# A nanobody against a mycobacterial Sushi domain-containing protein

The target is a Sushi domain-containing protein from Mycobacteroides, possibly just one domain of it.

Target sequence: MCFGTGSPPALADTYGVRHFTTPSGNIFCIIVNEWPKPSVRCDLNEATFTPPPRPSTDCHGVWGRSVTMTIGESPAFHCISDWAGGENLFVLKYGDDTKVGPFQCSSGVDGITCVDTTTGRGFRLARQSYEFLR

The binder is a 114-residue nanobody, numbered sequentially rather than by an antibody scheme.

Starting design: DVQLQESGGGLVQAGGSLRLSCAASGSTSGLFAMGWWRQAPGKEREFVARIRNDGSTKLADSVKGRFTISIDSAENTLALQMNRLKPEDTAVYYCFAMSVFDYWGQGTQVTVSS

Co-folded model of the target and the binder:
């Protein structure tokens, strides 16, 4: 199977992929640390906050539920065709973090926080709110 | 970077069957889902089916019981088996794959004559 579950890795950093959820099951994230640019995405199943305005011409999918960040860049909401959820994903417990390449994501009762450790930029996502760091 | 190539489209009589295939290549280790959307002339693109890396599937209500989505592990390809086709299934069918970003194929035409 080619969906990131099929091939054994050559090295830990070549695995370069972490796909996980939070204990409530409301937030799903994937970190991909591989060429052309490392990136992280987190999706919310449910949210009550008001996202930024939907782009008028470039978003025909789901808006307001997904934030992405590529290394060296600022986070932004992203238009997606479906969300990153799944069954049997690793659960990042409250109080824990995970780091894949330059990205570190930390799980807490106030949501998930992901940071590009080379710049300090990042985002926090929760059901009730979001925040872009720096 | 992920490249997707669809095949298997064509012309078929109502009630017939087709099997679409989609091959994924490039940086595929981060993919967690693949599937199909379709776009009929003059209509917005609509969801058809997807399968996730945990094997779970979702199909649009309009195709449940008629379409089946699967991964051919021997060929490392996504497949959509379409049975009991109806004229309203006529559309361009797009393969998509999901990682941090979405990736789309060029589309394959399916035409169902009455």
């Amino acid at each position: 199977m080619c969906f990131g579950t099929g091939s054994p890795p050559a090295l830990a950093d070549t695995y370069g992929v972490r796909h996980f959820t939070t204990p409530s099951g409301n937030i799903f994230c994937i970190i991909v640390n591989e060429w052309p640019k490392p990136s992280v995405r987190c999706d919310l199943n449910e949210a009550t906050f008001t996202p930024p305005p939907r782009p008028s011409t470039d978003c025909h999918g789901v808006w307001g539920r997904s934030v992405t960040m590529t290394i060296g860049e600022s986070p932004a909401f992203h238009c997606i065709s479906d969300w990153a959820g799944g069954e049997n994903l690793f659960v990042l417990k409250y109080g824990d973090d995970t780091k894949v390449g330059p990205f570190q994501c930390s799980s807490g009762v106030d949501g998930i926080t992901c940071v590009d450790t080379t710049t300090g930029r990042g985002f926090r996502l929760a059901r009730q709110s979001y925040e872009f760091l720096r | 970077d992920v490249q997707l190539q669809e095949s298997g489209g064509g012309l078929v009589q109502a009630g017939g069957s087709l099997r679409l295939s989609c091959a994924a290549s490039g940086s595929t280790s981060g993919l967690f889902a693949m599937g199909w959307w379709r776009q009929a002339p003059g209509k917005e693109r609509e969801f058809v089916a997807r399968i996730r890396n945990d094997g779970s599937t979702k199909l649009a209500d309009s195709v449940k019981g008629r379409f089946t989505i699967s991964i051919d592990s021997a060929e490392n390809t996504l497949a959509l088996q379409m049975n009991r086709l109806k004229p309203e299934d006529t559309a361009v069918y797009y393969c998509f794959a999901m990682s941090v970003f979405d990736y789309w194929g060029q589309g394959t035409q399916v035409t169902v004559s009455s």

The site spans target strands bearing I30, V32, S39 and R41, and loops bearing E34 and the stretch from H78 to E87. All structures and effects on binding here are computed, not measured. Each mutant is made from, and compared with, the best design so far, called the working design.

## CDR3 and CDR1 along the strands

Changing F to H at position 101, in CDR3, ranks higher. The phenylalanine rested against target H78, whereas the histidine hydrogen-bonds to target S39 and T70. A polar ring plausibly suits these hydroxyls, though the pose also shifts. H101 is carried forward.

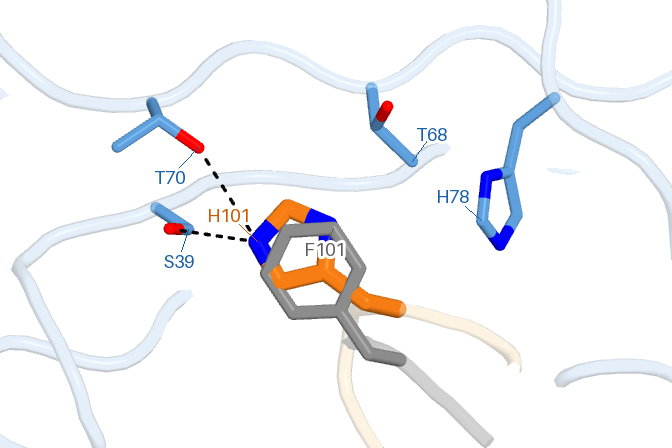
F to H at position 101 near target S39, T70 and H78, with the old side chain gray, the new one orange and the target blue. Each close-up shows one of several predicted models, with close polar atoms joined by dashes; the text counts only contacts that most of the models share.

In CDR1, S to Y at position 29 also lifts the ranking. Serine lay against target T5; tyrosine meets target P8 and W35, whose rings probably make good partners for an aromatic side chain. Y29 joins the working design.

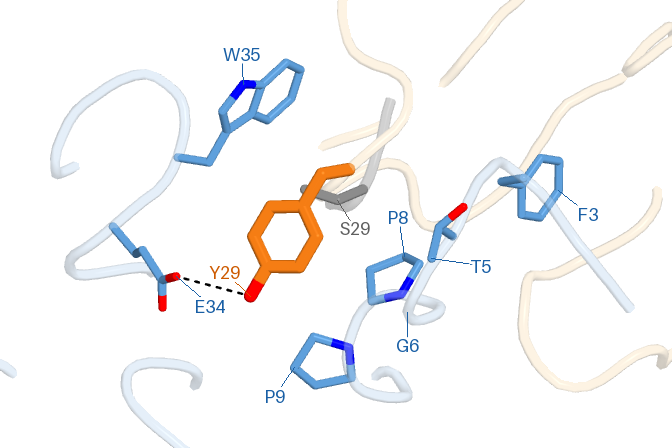
S to Y at position 29, with target T5, P8 and W35.

Next door, G to T at position 30 ranks far lower and is dropped. Glycine grazed target P8 and W35, and threonine only brushes target G4 and E34. Binder Y29 loses target P8 and binder F32 loses target L11, suggesting that the branched residue unsettles the loop.

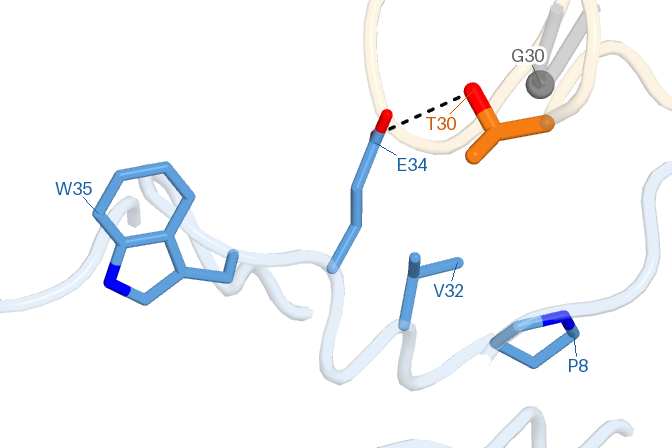
G to T at position 30, with target P8, E34 and W35.

The mutant with S to D at position 99 falls far lower too. Serine lightly touched target W35 and R41; aspartate keeps only the faint R41 contact, without forming a salt bridge. An unpaired charge may be costly here, but the contacts explain little.

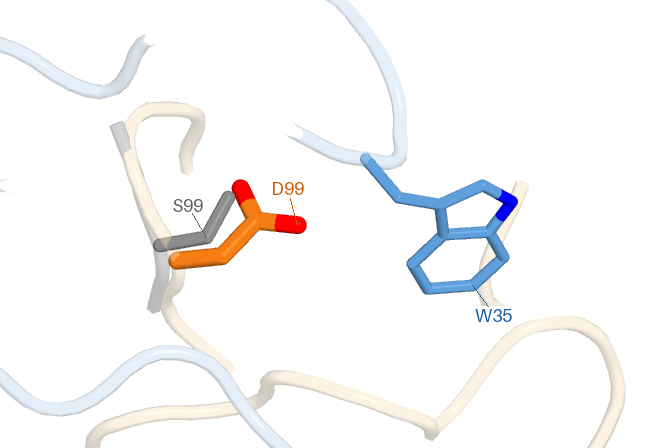
S to D at position 99, beside target W35.

With V to T at position 100, the design ranks far lower. Threonine keeps valine's packing against target V32, S39, V40 and R41, adds target I30 and hydrogen-bonds to target S39. Those local gains do not explain the result, although CDR1 loses its contacts with target P8 and L11. Valine stays.

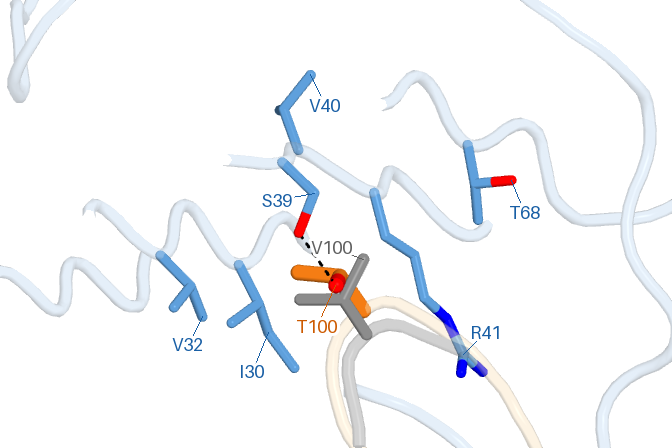
V to T at position 100, among target I30, V32, S39 and R41.

## CDR2 and the polar edge of CDR3

Swapping R to K at position 52 ranks lower. Arginine made a salt bridge to target D82, lay against target L11 and hydrogen-bonded to the backbone of target W83 and G85. In a shifted pose, lysine keeps only the G85 bond. Arginine's broad, forked end probably serves several partners better, and it is retained.

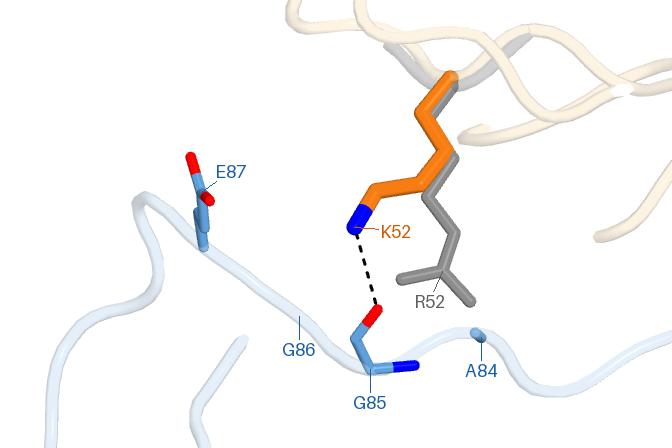
R to K at position 52 near target G85, with the old binder laid onto the new pose.

H to Q at position 101 leaves the ranking about level. Both side chains hydrogen-bond to target T70, so a polar partner may matter more here than a ring. The working design keeps histidine.

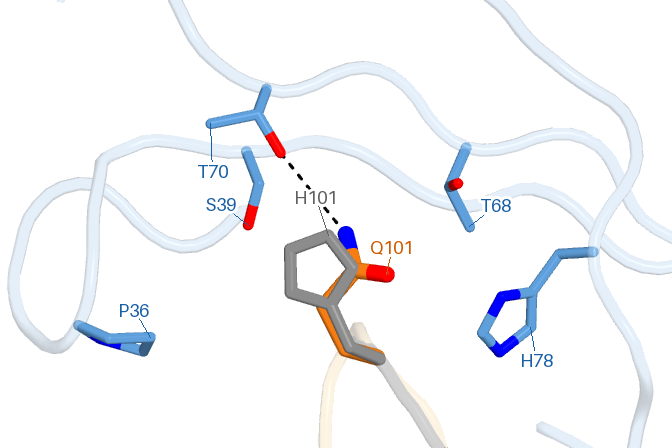
H to Q at position 101, with target S39, T70 and H78.

## The hydrophobic patch and its rim

Together, F to L at position 32, M to I at position 98 and V to T at position 100 rank higher. Where phenylalanine met target L11 and I30, leucine nestles against target H19, I30 and A84. Isoleucine, like methionine, rests on target D82. Threonine again adds target I30 and the S39 bond, and now its backbone bonds to target T68.

All three are kept. Threonine ranked far lower alone, so its effect may depend on its neighbours, but no single mutation can take the credit.

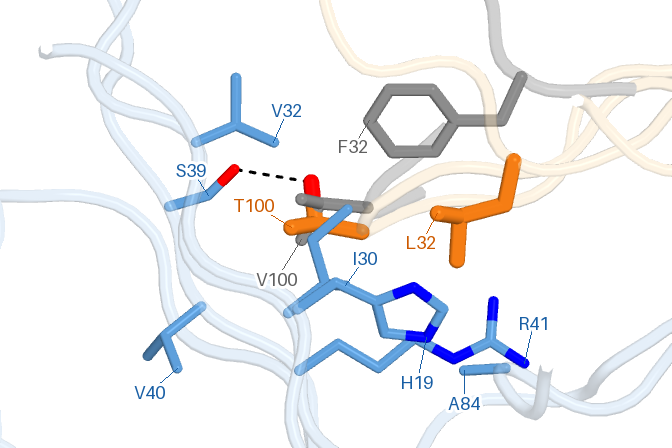
V to T at position 100 and F to L at position 32, around target H19, I30, S39 and A84.

Combining G to T at position 30, M to R at position 34 and D to G at position 54 ranks higher again. Threonine packs against target V32, which glycine only skimmed. Position 34 gives up target F3 and position 54 gives up target E87, neither finding a lasting partner. However, binder R52 and S56 now engage E87, perhaps helped by removal of a nearby negative charge. All three carry forward, including the threonine that fared badly in an earlier setting; their separate contributions are unknown.

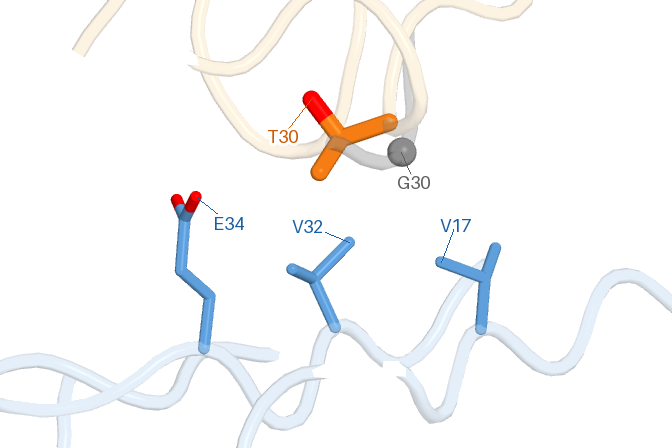
G to T at position 30, with target V17, V32 and E34.

L to N at position 32 ranks lower and is discarded. Asparagine keeps target A84 and bonds to the backbone of target G85, but loses leucine's contacts with target H19 and I30. Binder R52 also loses its salt bridge to target E87. The new hydrogen bond seems poor payment for nonpolar packing.

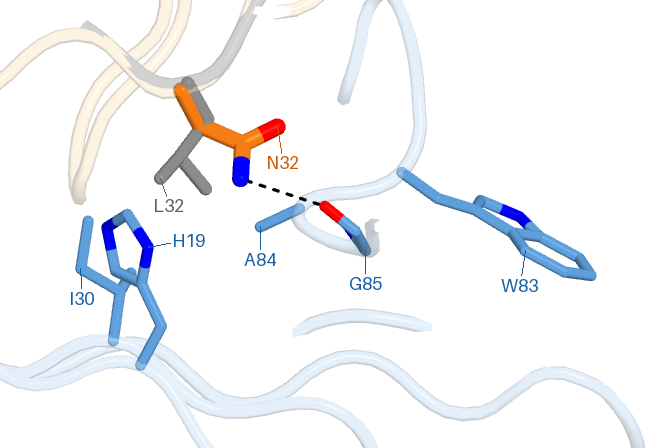
L to N at position 32, with target H19, I30, A84 and G85.

## Across the D82 and E34 loops

A mutant carrying F to K at position 96, I to L at position 98 and T to S at position 100 ranks far lower. Lysine trades phenylalanine's packing on target S81 and D82 for a hydrogen bond to S81, while leucine preserves the D82 contact. Serine still bonds to target S39 but, lacking threonine's methyl group, loses target I30, V32, V40 and R41. Lost packing is a likely cause, and none is kept.

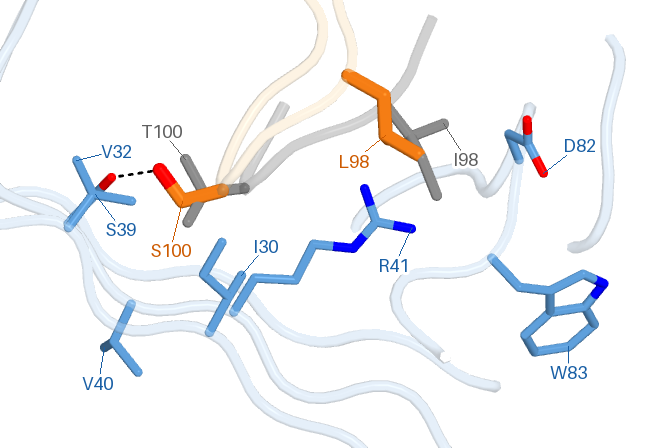
T to S at position 100 and I to L at position 98, with target V32, S39, R41 and D82.

Y to S at position 29, R to K at position 52 and T to V at position 100 also land far lower. Tyrosine had been lying against target Y15, V17 and E34 and hydrogen-bonding to E34; serine holds none of them. Lysine loses the salt bridge to target E87, bonding only to the backbone of target G85. Valine gives up target I30 and the bonds to target S39 and T68. The blame cannot be divided, and the set is dropped.

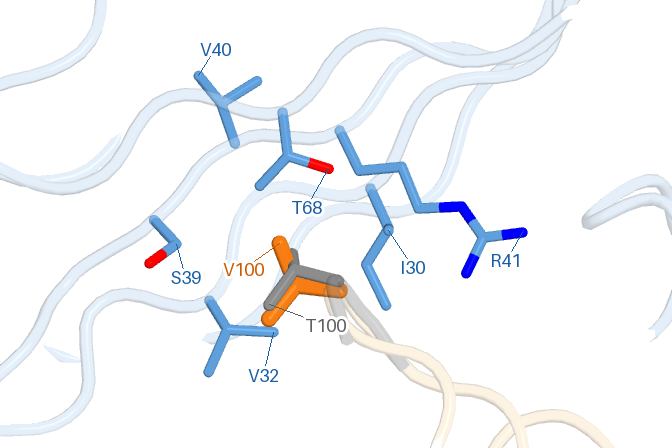
T to V at position 100, with target I30, V32, S39 and T68.

On its own, S to I at position 99 ranks far lower. Isoleucine reaches target V17, I30, V32 and P36, but the position's backbone bond to target R41 disappears. Binder Y29 also loses target V17 and its bond to target E34. Since aspartate ranked poorly too, this spot may tolerate only a small residue. Serine stays.

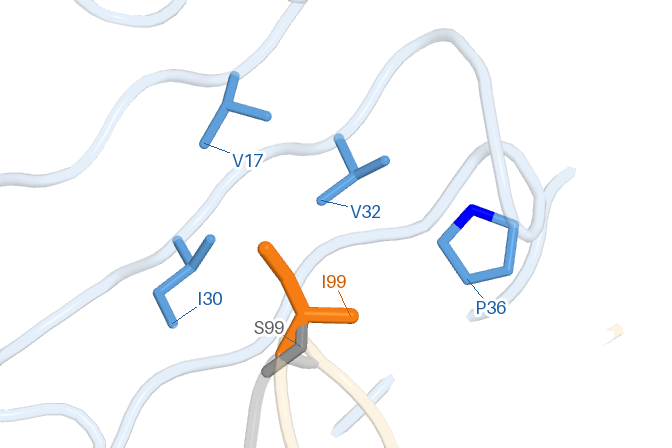
S to I at position 99, among target V17, I30, V32 and P36.

The ranking drops far lower with Y to R at position 29, A to K at position 33 and F to V at position 96. Lysine turns alanine's glancing contact with target D82 into a salt bridge and bonds to the backbone of target W83. Yet arginine merely grazes target V17 and E34, where tyrosine packed, and valine loses target S81 and D82. The added charges apparently cannot replace two aromatic rings, and none is adopted.

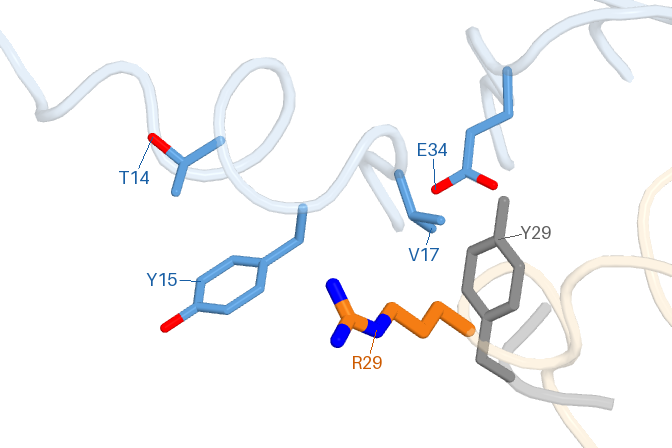
Y to R at position 29, with target Y15, V17 and E34.

Y to P at position 29, F to E at position 96 and I to L at position 98 rank far lower as well. Proline makes only fleeting contact with target V32 and E34, losing tyrosine's packing and hydrogen bond. Glutamate bonds to target S81 in place of the ring's packing, and brings a negative charge near target D82, which may be unfavorable. Leucine keeps the D82 contact. The working design is unchanged.

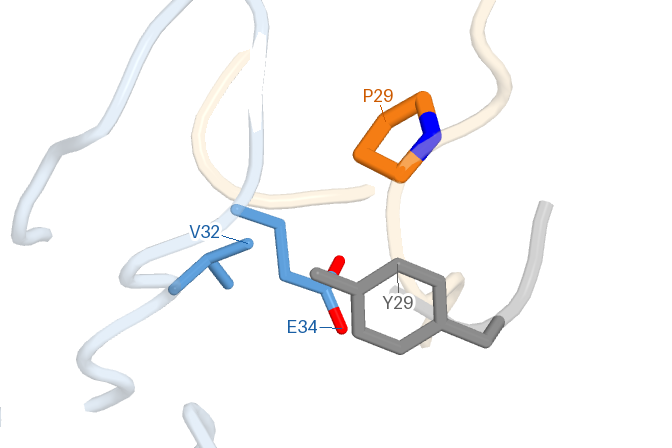
Y to P at position 29 near target V32 and E34, with the old binder laid onto the new pose.

## The interface as a whole

The best design carries Y29, T30, L32, R34, G54, I98, T100 and H101. It ranks far higher than the start, with a confidently predicted interface.

Final design: DVQLQESGGGLVQAGGSLRLSCAASGSTYTLLARGWWRQAPGKEREFVARIRNGGSTKLADSVKGRFTISIDSAENTLALQMNRLKPEDTAVYYCFAISTHDYWGQGTQVTVSS

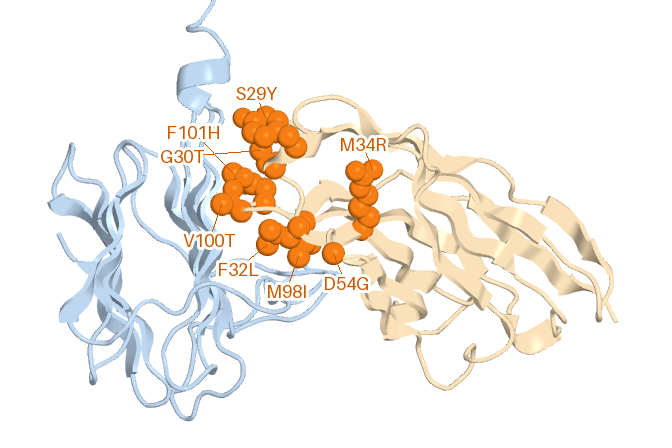
The final complex, with the target pale blue, the binder pale orange and side chains that differ from the start as orange spheres.

The predictions favor an aromatic residue at binder position 29, a nonpolar one at 32 against target H19, I30 and A84, and a small serine at 99. Position 100 suits a branched side chain beside target V32 and S39, with threonine or valine depending on its surroundings. Position 101 accepts histidine or glutamine, although H101 has no steady contact in the final model.

On the target's acidic loop, the predictions favor arginine at binder position 52, and probably F96 against target S81 and D82, though position 96 never changes alone. Binder R50 and D102 make salt bridges to target D82 and R41, and binder W37 and W104 rest on target S81; these four are untested. The changes to avoid are bulk or negative charge at 99, lysine at 52, and trading established packing for an isolated polar contact.